Fitting an antibody to the strands of the protease Prp

How does a binder grip a surface where basic, acidic and aromatic side chains crowd together? Charges and hydrogen-bonding groups give up water on burial, so each needs a partner. That is the problem posed by this largely β-strand site on the ribosomal processing cysteine protease Prp from Erysipelotrichaceae.

Target: MIYVYLNQKDRQIGSVKITGHADSTTETLDLVCAEVSAVSVGILNAIDTLCEGSCLIQMESGFVSIEVQSNSDTLQIILKTLVIQLETIINTNKKYIKMIRREV

Starting antibody Fv: VH: EVQLVESGGGLVQPGGSLRLSCAASEITKKPNEMRWVRQAPGKGLEWVSDINDSGNAVYADSVKGRFSISRDNSKNTMYLQMSDLRAEDTAVYYCARDNHEEFFPMDVWGQGTTVTVSS VL: DIQMTQSPASLSASVGDRVTISCQASQDISDILNWYQHKPGRAPKLLIFDNDNLHTGVPSRFSGSGSGTHFTLTISSLQPEDIATYYCLQLYQTPLTFGGGTKVEIK

Structure prediction before any mutation:
Amino acid sequence: MIYVYLNQKDRQIGSVKITGHADSTTETLDLVCAEVSAVSVGILNAIDTLCEGSCLIQMESGFVSIEVQSNSDTLQIILKTLVIQLETIINTNKKYIKMIRREV
Amino acid sequence: EVQLVESGGGLVQPGGSLRLSCAASEITKKPNEMRWVRQAPGKGLEWVSDINDSGNAVYADSVKGRFSISRDNSKNTMYLQMSDLRAEDTAVYYCARDNHEEFFPMDVWGQGTTVTVSS
Amino acid sequence: DIQMTQSPASLSASVGDRVTISCQASQDISDILNWYQHKPGRAPKLLIFDNDNLHTGVPSRFSGSGSGTHFTLTISSLQPEDIATYYCLQLYQTPLTFGGGTKVEIK
Repeated sequence: MIYVYLNQKDRQIGSVKITGHADSTTETLDLVCAEVSAVSVGILNAIDTLCEGSCLIQMESGFVSIEVQSNSDTLQIILKTLVIQLETIINTNKKYIKMIRREV
Repeated sequence: EVQLVESGGGLVQPGGSLRLSCAASEITKKPNEMRWVRQAPGKGLEWVSDINDSGNAVYADSVKGRFSISRDNSKNTMYLQMSDLRAEDTAVYYCARDNHEEFFPMDVWGQGTTVTVSS
Repeated sequence: DIQMTQSPASLSASVGDRVTISCQASQDISDILNWYQHKPGRAPKLLIFDNDNLHTGVPSRFSGSGSGTHFTLTISSLQPEDIATYYCLQLYQTPLTFGGGTKVEIK
């Protein structure tokens, strides 16, 4: 099971954290993990290229954390794009990935 | 396995203050939501507050401005500072957190600590 | 805020009966719903997570089903140790909200 923790206030994203314990015996969960990883790495590179230094980023096996340090309209568009991509994966993989939303 | 132990409950007068603690048996580097849930006498379960591993807090409207959640990751401990206490805050207070090893949200609960607010 | 309406508020059944408890969300919660068993003086116990996944160590007579806004906890054959209050919880978004509870008793 993959969990996405979305932290936001007034429709502004404060953090996105993605965790998944791949104690998986199914190839379908492995494919969902690959999709999530591809999207996540792409967005991390976009943040680093277009909004350098704007986020505290942690990336480990089975864990990605993006925490906003210096907000901008450009950063918010990139983060909202990530959320839309994750929701797209969720819509076809509801058994394997969930999003938990924290509204401050 | 993670174990949670609450402490700090007791009897307090209206308008008083009390600090609850929730000690956890381990730290994780993964997202680690820690939560307070309460049950007033004769009532159901009510969510009170959450704090994530970065210290970002959210509160139920019933306690906003009066309660403050915090955590000390070096001590594996979460706190609930309660101020301006009212009779309706009388409850058993449970702490709960996600089990990140198995990814089961809110499967780990403490046994609870009792807060009584009495005039 | 997401309102969780749980029914019935209480029920009484015989050992061996099939028991059904329902939970209705005020909006779609993407099946992010847990069921808890709570006995007085004890910590709440997770039974079912994410609508239909049986938690480790929970007897197979417990099951969850539903989707979208309507969810059901079923006990296929009620046992004496199942006397408790049962709660649904949505974890889709904060504020996290519980159903009002269902008290289950043996006739």

All structures and mutation effects here are computed, not measured. Numbering is sequential along each chain; antibody residues are marked VH or VL, and unmarked residues belong to the target. Each mutant is compared with the template, the best design so far.

1. VL Asp31, in CDR-L1, grazes Lys98. Does VL Asp31 to Phe enhance predicted binding? Prediction: No, it is greatly diminished. No reliable pose emerges. Losing an acid near a lysine may matter, but so faint a contact hardly explains the drop.

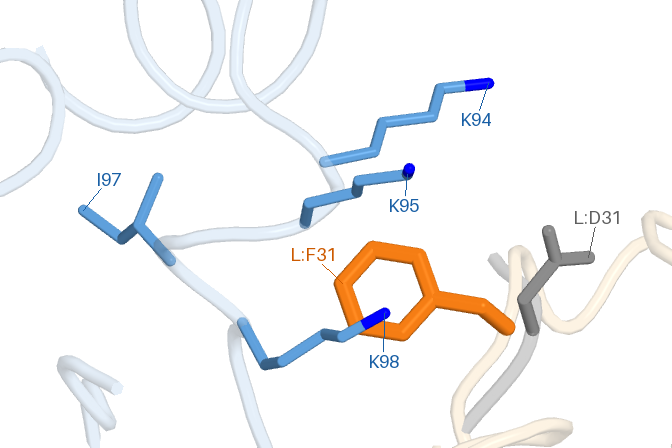
VL Asp31 to Phe, overlaid on the template's pose near Lys94 and Lys98, with the old side chain gray, the new orange and the target blue. These views use one predicted model apiece and draw its polar contacts as dashes; the discussion ignores those that don't recur across predictions.

2. VH Ser54, in CDR-H2, hydrogen-bonds to Lys17 and Glu67, while VL Ser30 brushes Lys98. Is modelled binding lost with VH Ser54 to Thr and VL Ser30 to Val? Prediction: Yes, it declines. VH Thr54 keeps both bonds and packs against Glu67, and VL Val30 still brushes Lys98. The contacts leave the decline unexplained.

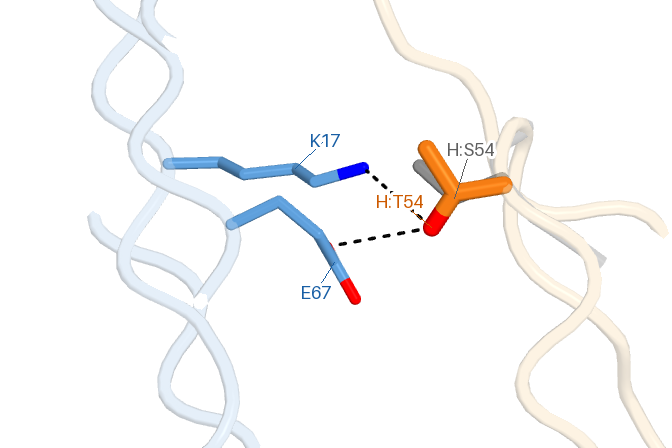
VH Ser54 to Thr, with Lys17 and Glu67.

3. VL Thr94, in CDR-L3, pairs backbones with Arg101, rests on Arg102 and hydrogen-bonds to the Glu103 backbone. Is the effect of VL Thr94 to Met on computed affinity positive, negative or null? Prediction: Strongly negative. The complex cannot be placed with confidence. Methionine is longer and lacks a hydroxyl, probably a poor fit against this strand.

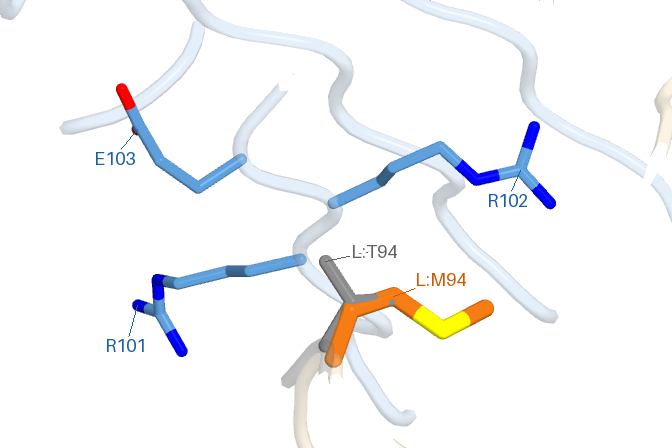
VL Thr94 to Met, with Arg101, Arg102 and Glu103.

4. VH Asn52 lies against Arg102, VH Val58 against Arg102 and Val104, and VH Phe103, in CDR-H3, against Tyr3, Thr19 and Gly20. Do VH Asn52 to Pro, VH Val58 to Phe and VH Phe103 to Tyr enhance predicted binding? Prediction: No, it is diminished. The new phenylalanine reaches more residues and the tyrosine bonds to Tyr5, but the proline only skims Arg102, and VH Asn56 loses its backbone bond there. A loosened hold on that arginine may outweigh the gains.

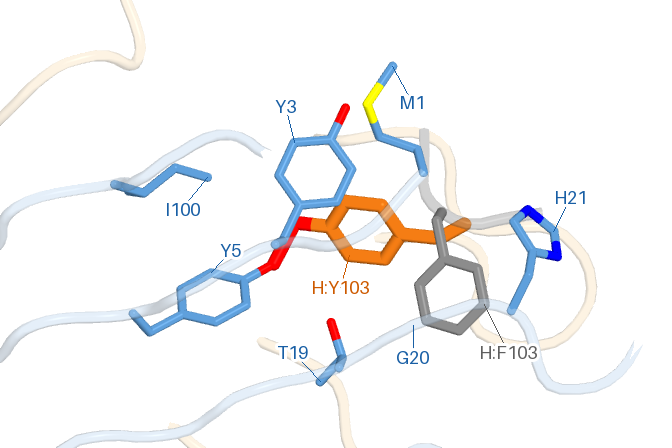
VH Phe103 to Tyr, with Tyr3, Tyr5, Thr19 and Gly20.

5. VH Glu33, in CDR-H1, packs against Tyr5 and Arg102 and forms a salt bridge with the latter. Is modelled binding lost with VH Glu33 to Tyr? Prediction: Yes, it declines steeply. No dependable pose is found, probably because a bulky neutral ring cannot replace the arginine's counter-charge.

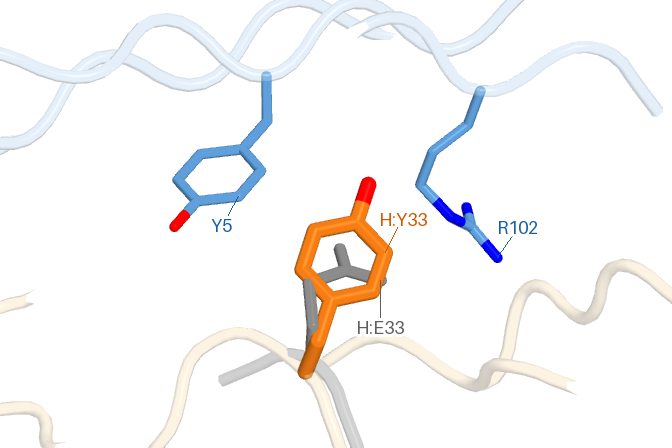
VH Glu33 to Tyr, overlaid on the template's pose beside Tyr5 and Arg102.

6. VH Asn52, in CDR-H2, rests against Arg102. What sign has the effect of VH Asn52 to Asp on computed affinity? Prediction: Positive. The aspartate forms salt bridges with Lys17 and Arg102 and hydrogen-bonds to Asn7. VH Asp50 also pairs with Arg102, and VH Asn56 bonds to Glu67. Adding charge without bulk between two bases apparently outweighs repulsion from nearby Glu67. This mutant becomes the template.

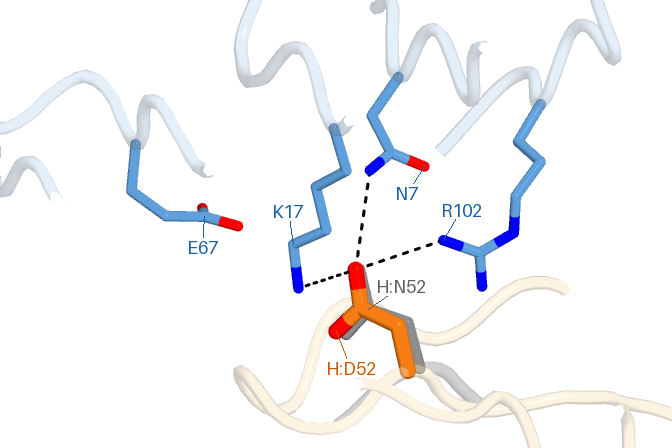
VH Asn52 to Asp, among Asn7, Lys17, Glu67 and Arg102.

7. VH Asp52 now links Asn7, Lys17 and Arg102. Does VH Asp52 to Glu enhance predicted binding? Prediction: No, it is much diminished. Glutamate keeps those partners, but VH Ser54 loses its bond to Lys17 and VH Asn56 its bond to Glu67. One extra methylene seems enough to disturb the surrounding network.

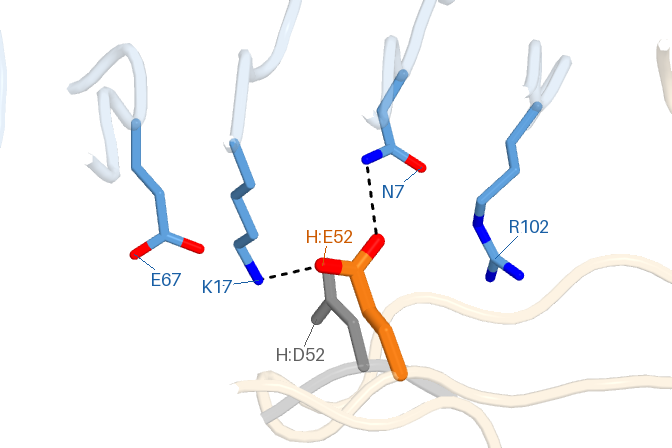
VH Asp52 to Glu, among Asn7, Lys17, Glu67 and Arg102.

8. VH Val58 contacts Arg102 and Val104, while VH Glu101 and VH Phe104, in CDR-H3, have no lasting target contact. Is modelled binding lost with VH Val58 to Ala, VH Glu101 to Ala and VH Phe104 to Pro? Prediction: No, it is gained. Both alanines touch the target lightly, the proline stays clear, and VH Asp50 gains a backbone hydrogen bond with Arg102. Less bulk may let the loops settle, though no single mutation can be credited. All three enter the template.

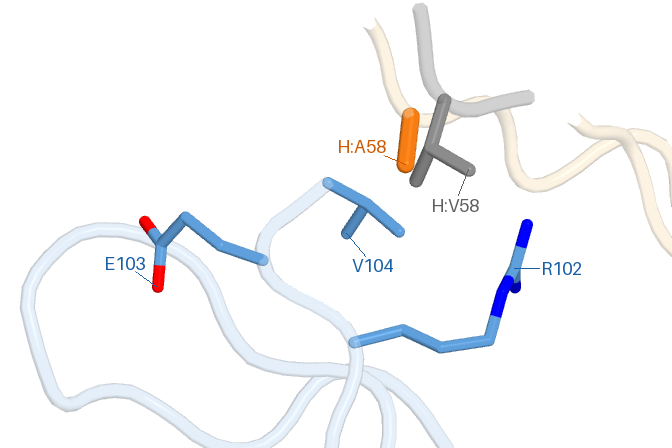
VH Val58 to Ala, with Arg102, Glu103 and Val104.

9. VH Ile51 grazes Arg102, and VL Asp50, in CDR-L2, bonds to Tyr3 and lies against Lys98. Do VH Ile51 to Asp and VL Asp50 to Asn have a positive, negative or null effect on computed affinity? Prediction: Strongly negative. Both positions keep their contacts, yet VH Asp50 loses its backbone bond with Arg102 and VH Asn56 releases Glu67. The new acid may unsettle CDR-H2, or the lost one may be missed beside Lys98.

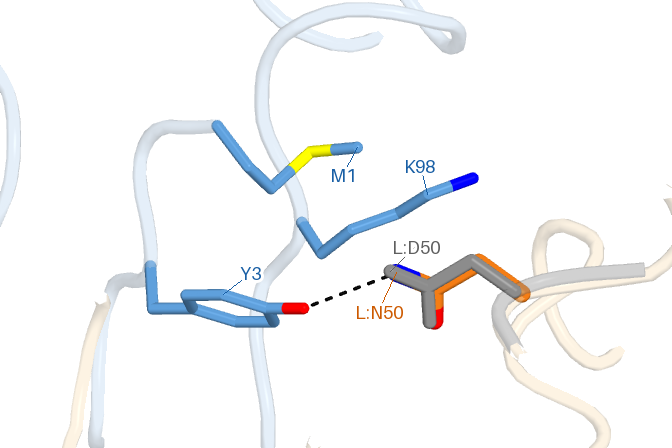
VL Asp50 to Asn, with Tyr3 and Lys98.

10. VH Pro105 sits against Tyr3, and VL Ser30 brushes Lys98. Is predicted binding enhanced by VH Pro105 to Gly with VL Ser30 to Asn? Prediction: Yes, enhanced. The glycine makes no stable contact, and the asparagine skims Ile90, Lys94, Ile97 and Lys98. VH Pro104 now meets Tyr3, and VH His100 gains backbone hydrogen bonds with Tyr5 and Thr19, suggesting that CDR-H3 reseats itself. The template takes both mutations.

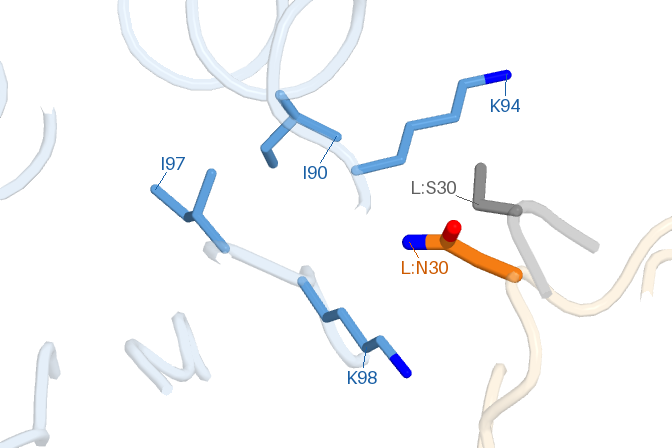
VL Ser30 to Asn, with Ile90, Lys94, Ile97 and Lys98.

11. VH His100 makes those backbone bonds and leans on Tyr5, while VH Glu102 grazes Tyr3. Is modelled binding lost with VH His100 to Leu and VH Glu102 to Lys? Prediction: No, it is gained. Leucine keeps the bonds and packing, and lysine remains peripheral. VH Pro104 reaches Tyr5 and VH Asn56 reaches Asn7, although VL Asp50 loses a salt bridge with Lys98. Better nonpolar packing around Tyr5 is a plausible cause. Both mutations are carried forward.

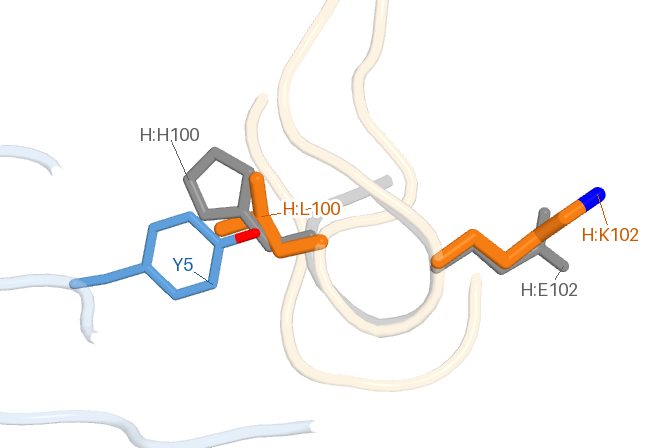
VH His100 to Leu and VH Glu102 to Lys, with Tyr5.

12. VH Ile51 skims Arg102, VH Asp52 bridges Lys17 and Arg102, and VH Ser54 bonds to Lys17 and Glu67. How do VH Ile51 to Arg, VH Asp52 to Leu and VH Ser54 to Thr affect computed affinity? Prediction: Very negatively. The arginine finds no steady partner, the leucine meets only Val104, and the threonine merely packs against Glu67. VH Asp50 also releases Arg102. Dismantling this polar network likely explains the loss.

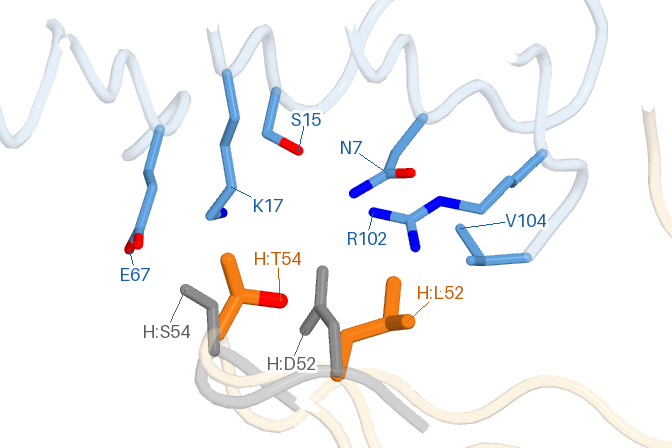
VH Asp52 to Leu and VH Ser54 to Thr, with Lys17, Glu67, Arg102 and Val104.

13. VH Asn56 engages Asn7, Glu67 and Arg102, VL Gln93 lies against Arg101, and VL Thr94 holds residues Arg101 to Glu103. Do VH Asn56 to Ser, VL Gln93 to Lys and VL Thr94 to Glu enhance predicted binding? Prediction: No, it is sharply diminished. The serine retains only Arg102, and the lysine hardly meets Arg101. The glutamate gains a salt bridge with Arg102 but drops the bond to Glu103. Another ion pair apparently cannot repay these losses.

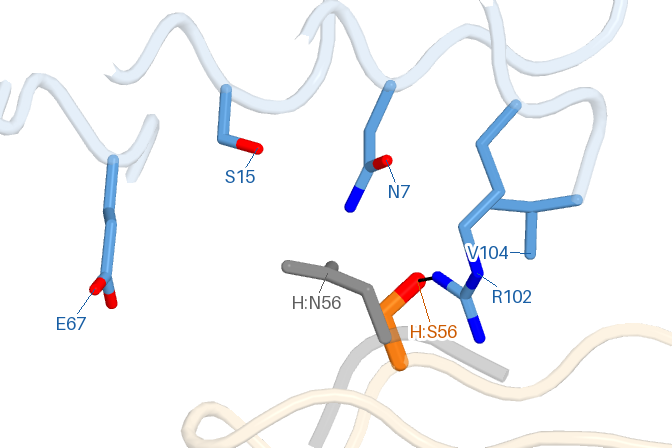
VH Asn56 to Ser, with Asn7, Glu67 and Arg102.

14. VH Ala57 grazes the target's C-terminal residues, VH Phe103 contacts Tyr3, and VL Tyr92 bonds to Arg101 through backbone and side chain. Is modelled binding lost with VH Ala57 to Pro, VH Phe103 to Asp and VL Tyr92 to Phe? Prediction: Yes, it declines heavily. The proline stays marginal, the aspartate leaves Tyr3, and the new phenylalanine keeps the backbone pairing but loses the other bond. Reduced aromatic packing and the missing hydroxyl may both contribute.

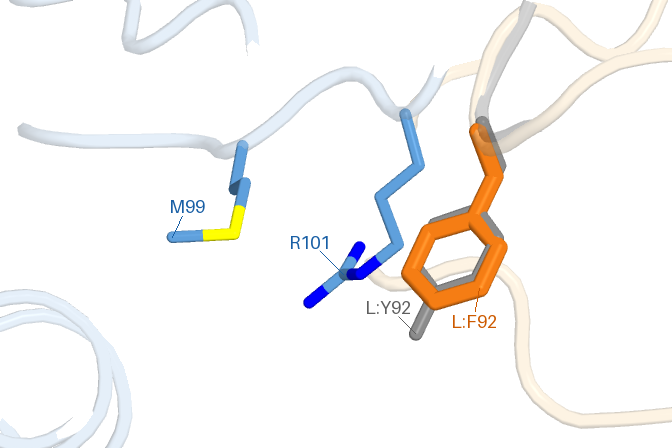
VL Tyr92 to Phe, with Met99 and Arg101.

15. VH Ile51 brushes Arg102, VH Phe103 rests on Tyr3, and VL Asn30 has a backbone bond with Lys98. What is the effect of VH Ile51 to Val, VH Phe103 to Asp and VL Asn30 to Phe on computed affinity? Prediction: Negative. The valine and new phenylalanine preserve their positions' contacts, but the aspartate again abandons Tyr3, making it the likeliest cause. VH Pro104 also loses Tyr5, and VH Asp52 loses Asn7.

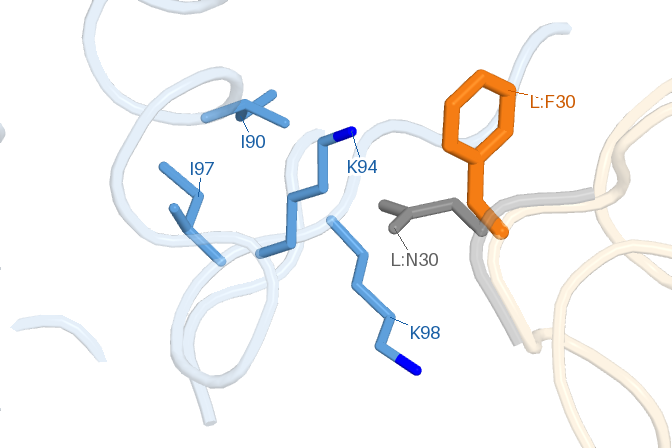
VL Asn30 to Phe, with Ile90, Lys94, Ile97 and Lys98.

16. VH Ala58 skims Arg102 and Glu103, while VH Leu100 packs against Tyr5 and makes backbone bonds with Tyr5 and Thr19. Do VH Ala58 to Asp and VH Leu100 to Ser enhance predicted binding? Prediction: No, it is greatly diminished. The aspartate gains no salt bridge, and the serine disengages, backbone bonds included. A larger side chain, such as histidine or leucine, may be needed to seat the loop.

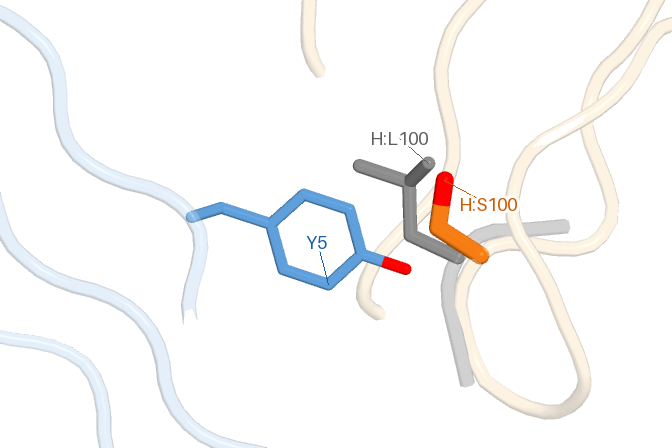
VH Leu100 to Ser, with Tyr5.

17. VL Tyr92 and VL Gln93 both pack against Arg101, and the tyrosine also hydrogen-bonds to it. Is modelled binding lost with VL Tyr92 to Trp and VL Gln93 to Gly? Prediction: Yes, it declines. Tryptophan keeps the packing and backbone pairing but not the additional bond, and glycine scarcely reaches the arginine. Arg101 is probably held less snugly.

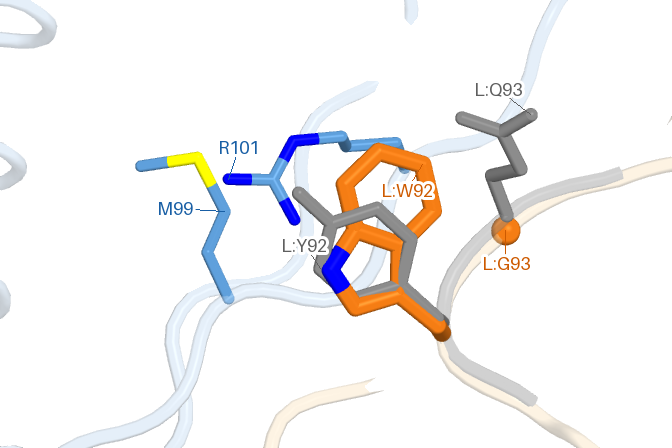
VL Tyr92 to Trp and VL Gln93 to Gly, with Met99 and Arg101.

18. VL Asp28, in CDR-L1, grazes Lys94, and VL Thr94 bonds to the backbones of Arg101 and Glu103. Is the effect of VL Asp28 to Asn with VL Thr94 to Pro on computed affinity positive, negative or null? Prediction: Strongly negative. The asparagine drifts out of contact, and the proline packs against the strand without either bond. Its lack of both backbone NH and hydroxyl is the likely reason.

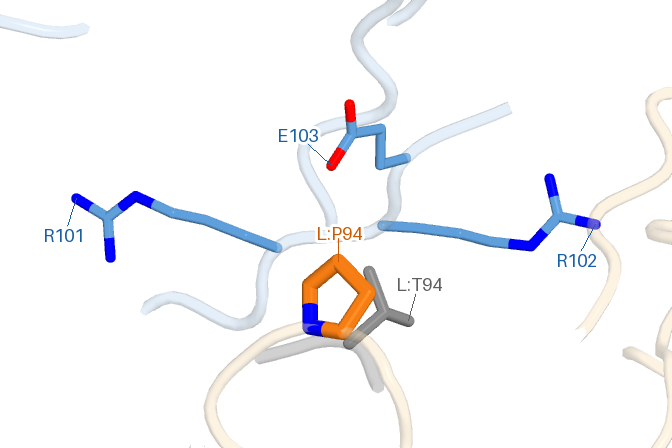
VL Thr94 to Pro, with Arg101, Arg102 and Glu103.

The best design is mutant 11, which also carries the mutations of mutants 6, 8 and 10. Its interface is confidently modelled, and its predicted binding is far better than at the start.

Final sequence: VH: EVQLVESGGGLVQPGGSLRLSCAASEITKKPNEMRWVRQAPGKGLEWVSDIDDSGNAAYADSVKGRFSISRDNSKNTMYLQMSDLRAEDTAVYYCARDNLAKFPGMDVWGQGTTVTVSS VL: DIQMTQSPASLSASVGDRVTISCQASQDINDILNWYQHKPGRAPKLLIFDNDNLHTGVPSRFSGSGSGTHFTLTISSLQPEDIATYYCLQLYQTPLTFGGGTKVEIK

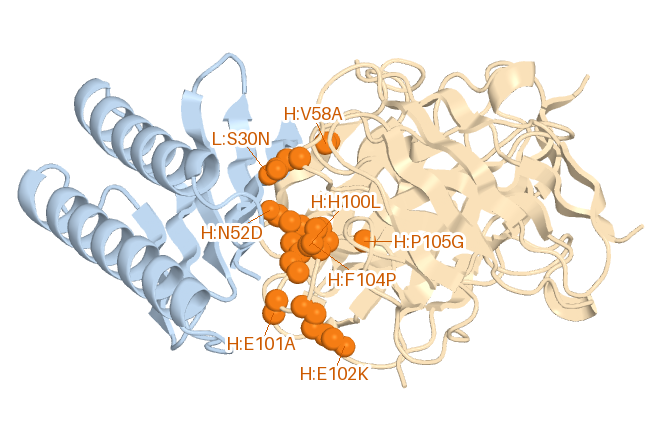
The final complex, with the target pale blue, the binder pale orange and the changed side chains as orange spheres.

So what does this target want? The predictions favor acids around Arg102: VH Glu33, VH Asp50 and a short aspartate at VH 52 that also reaches Lys17, supported by hydrogen bonds from VH Ser54 and VH Asn56. Over Tyr3 and Tyr5 they favor nonpolar VH Leu100, VH Phe103 and VH Pro104, in a loop containing VH Gly105. Along the C-terminal strand they favor the backbone pairing and hydroxyls of VL Tyr92 and VL Thr94, with VL Gln93 against Arg101 and the acids VL Asp31 and VL Asp50 near Lys98.

The clearest things to avoid, each tested alone, are aromatic rings at VH 33 or VL 31, a longer acid at VH 52 and methionine at VL 94. Combined mutations also caution against proline at VL 94, small polar residues at VH 100 or VH 103, and extra charges in CDR-H2 that find no partner.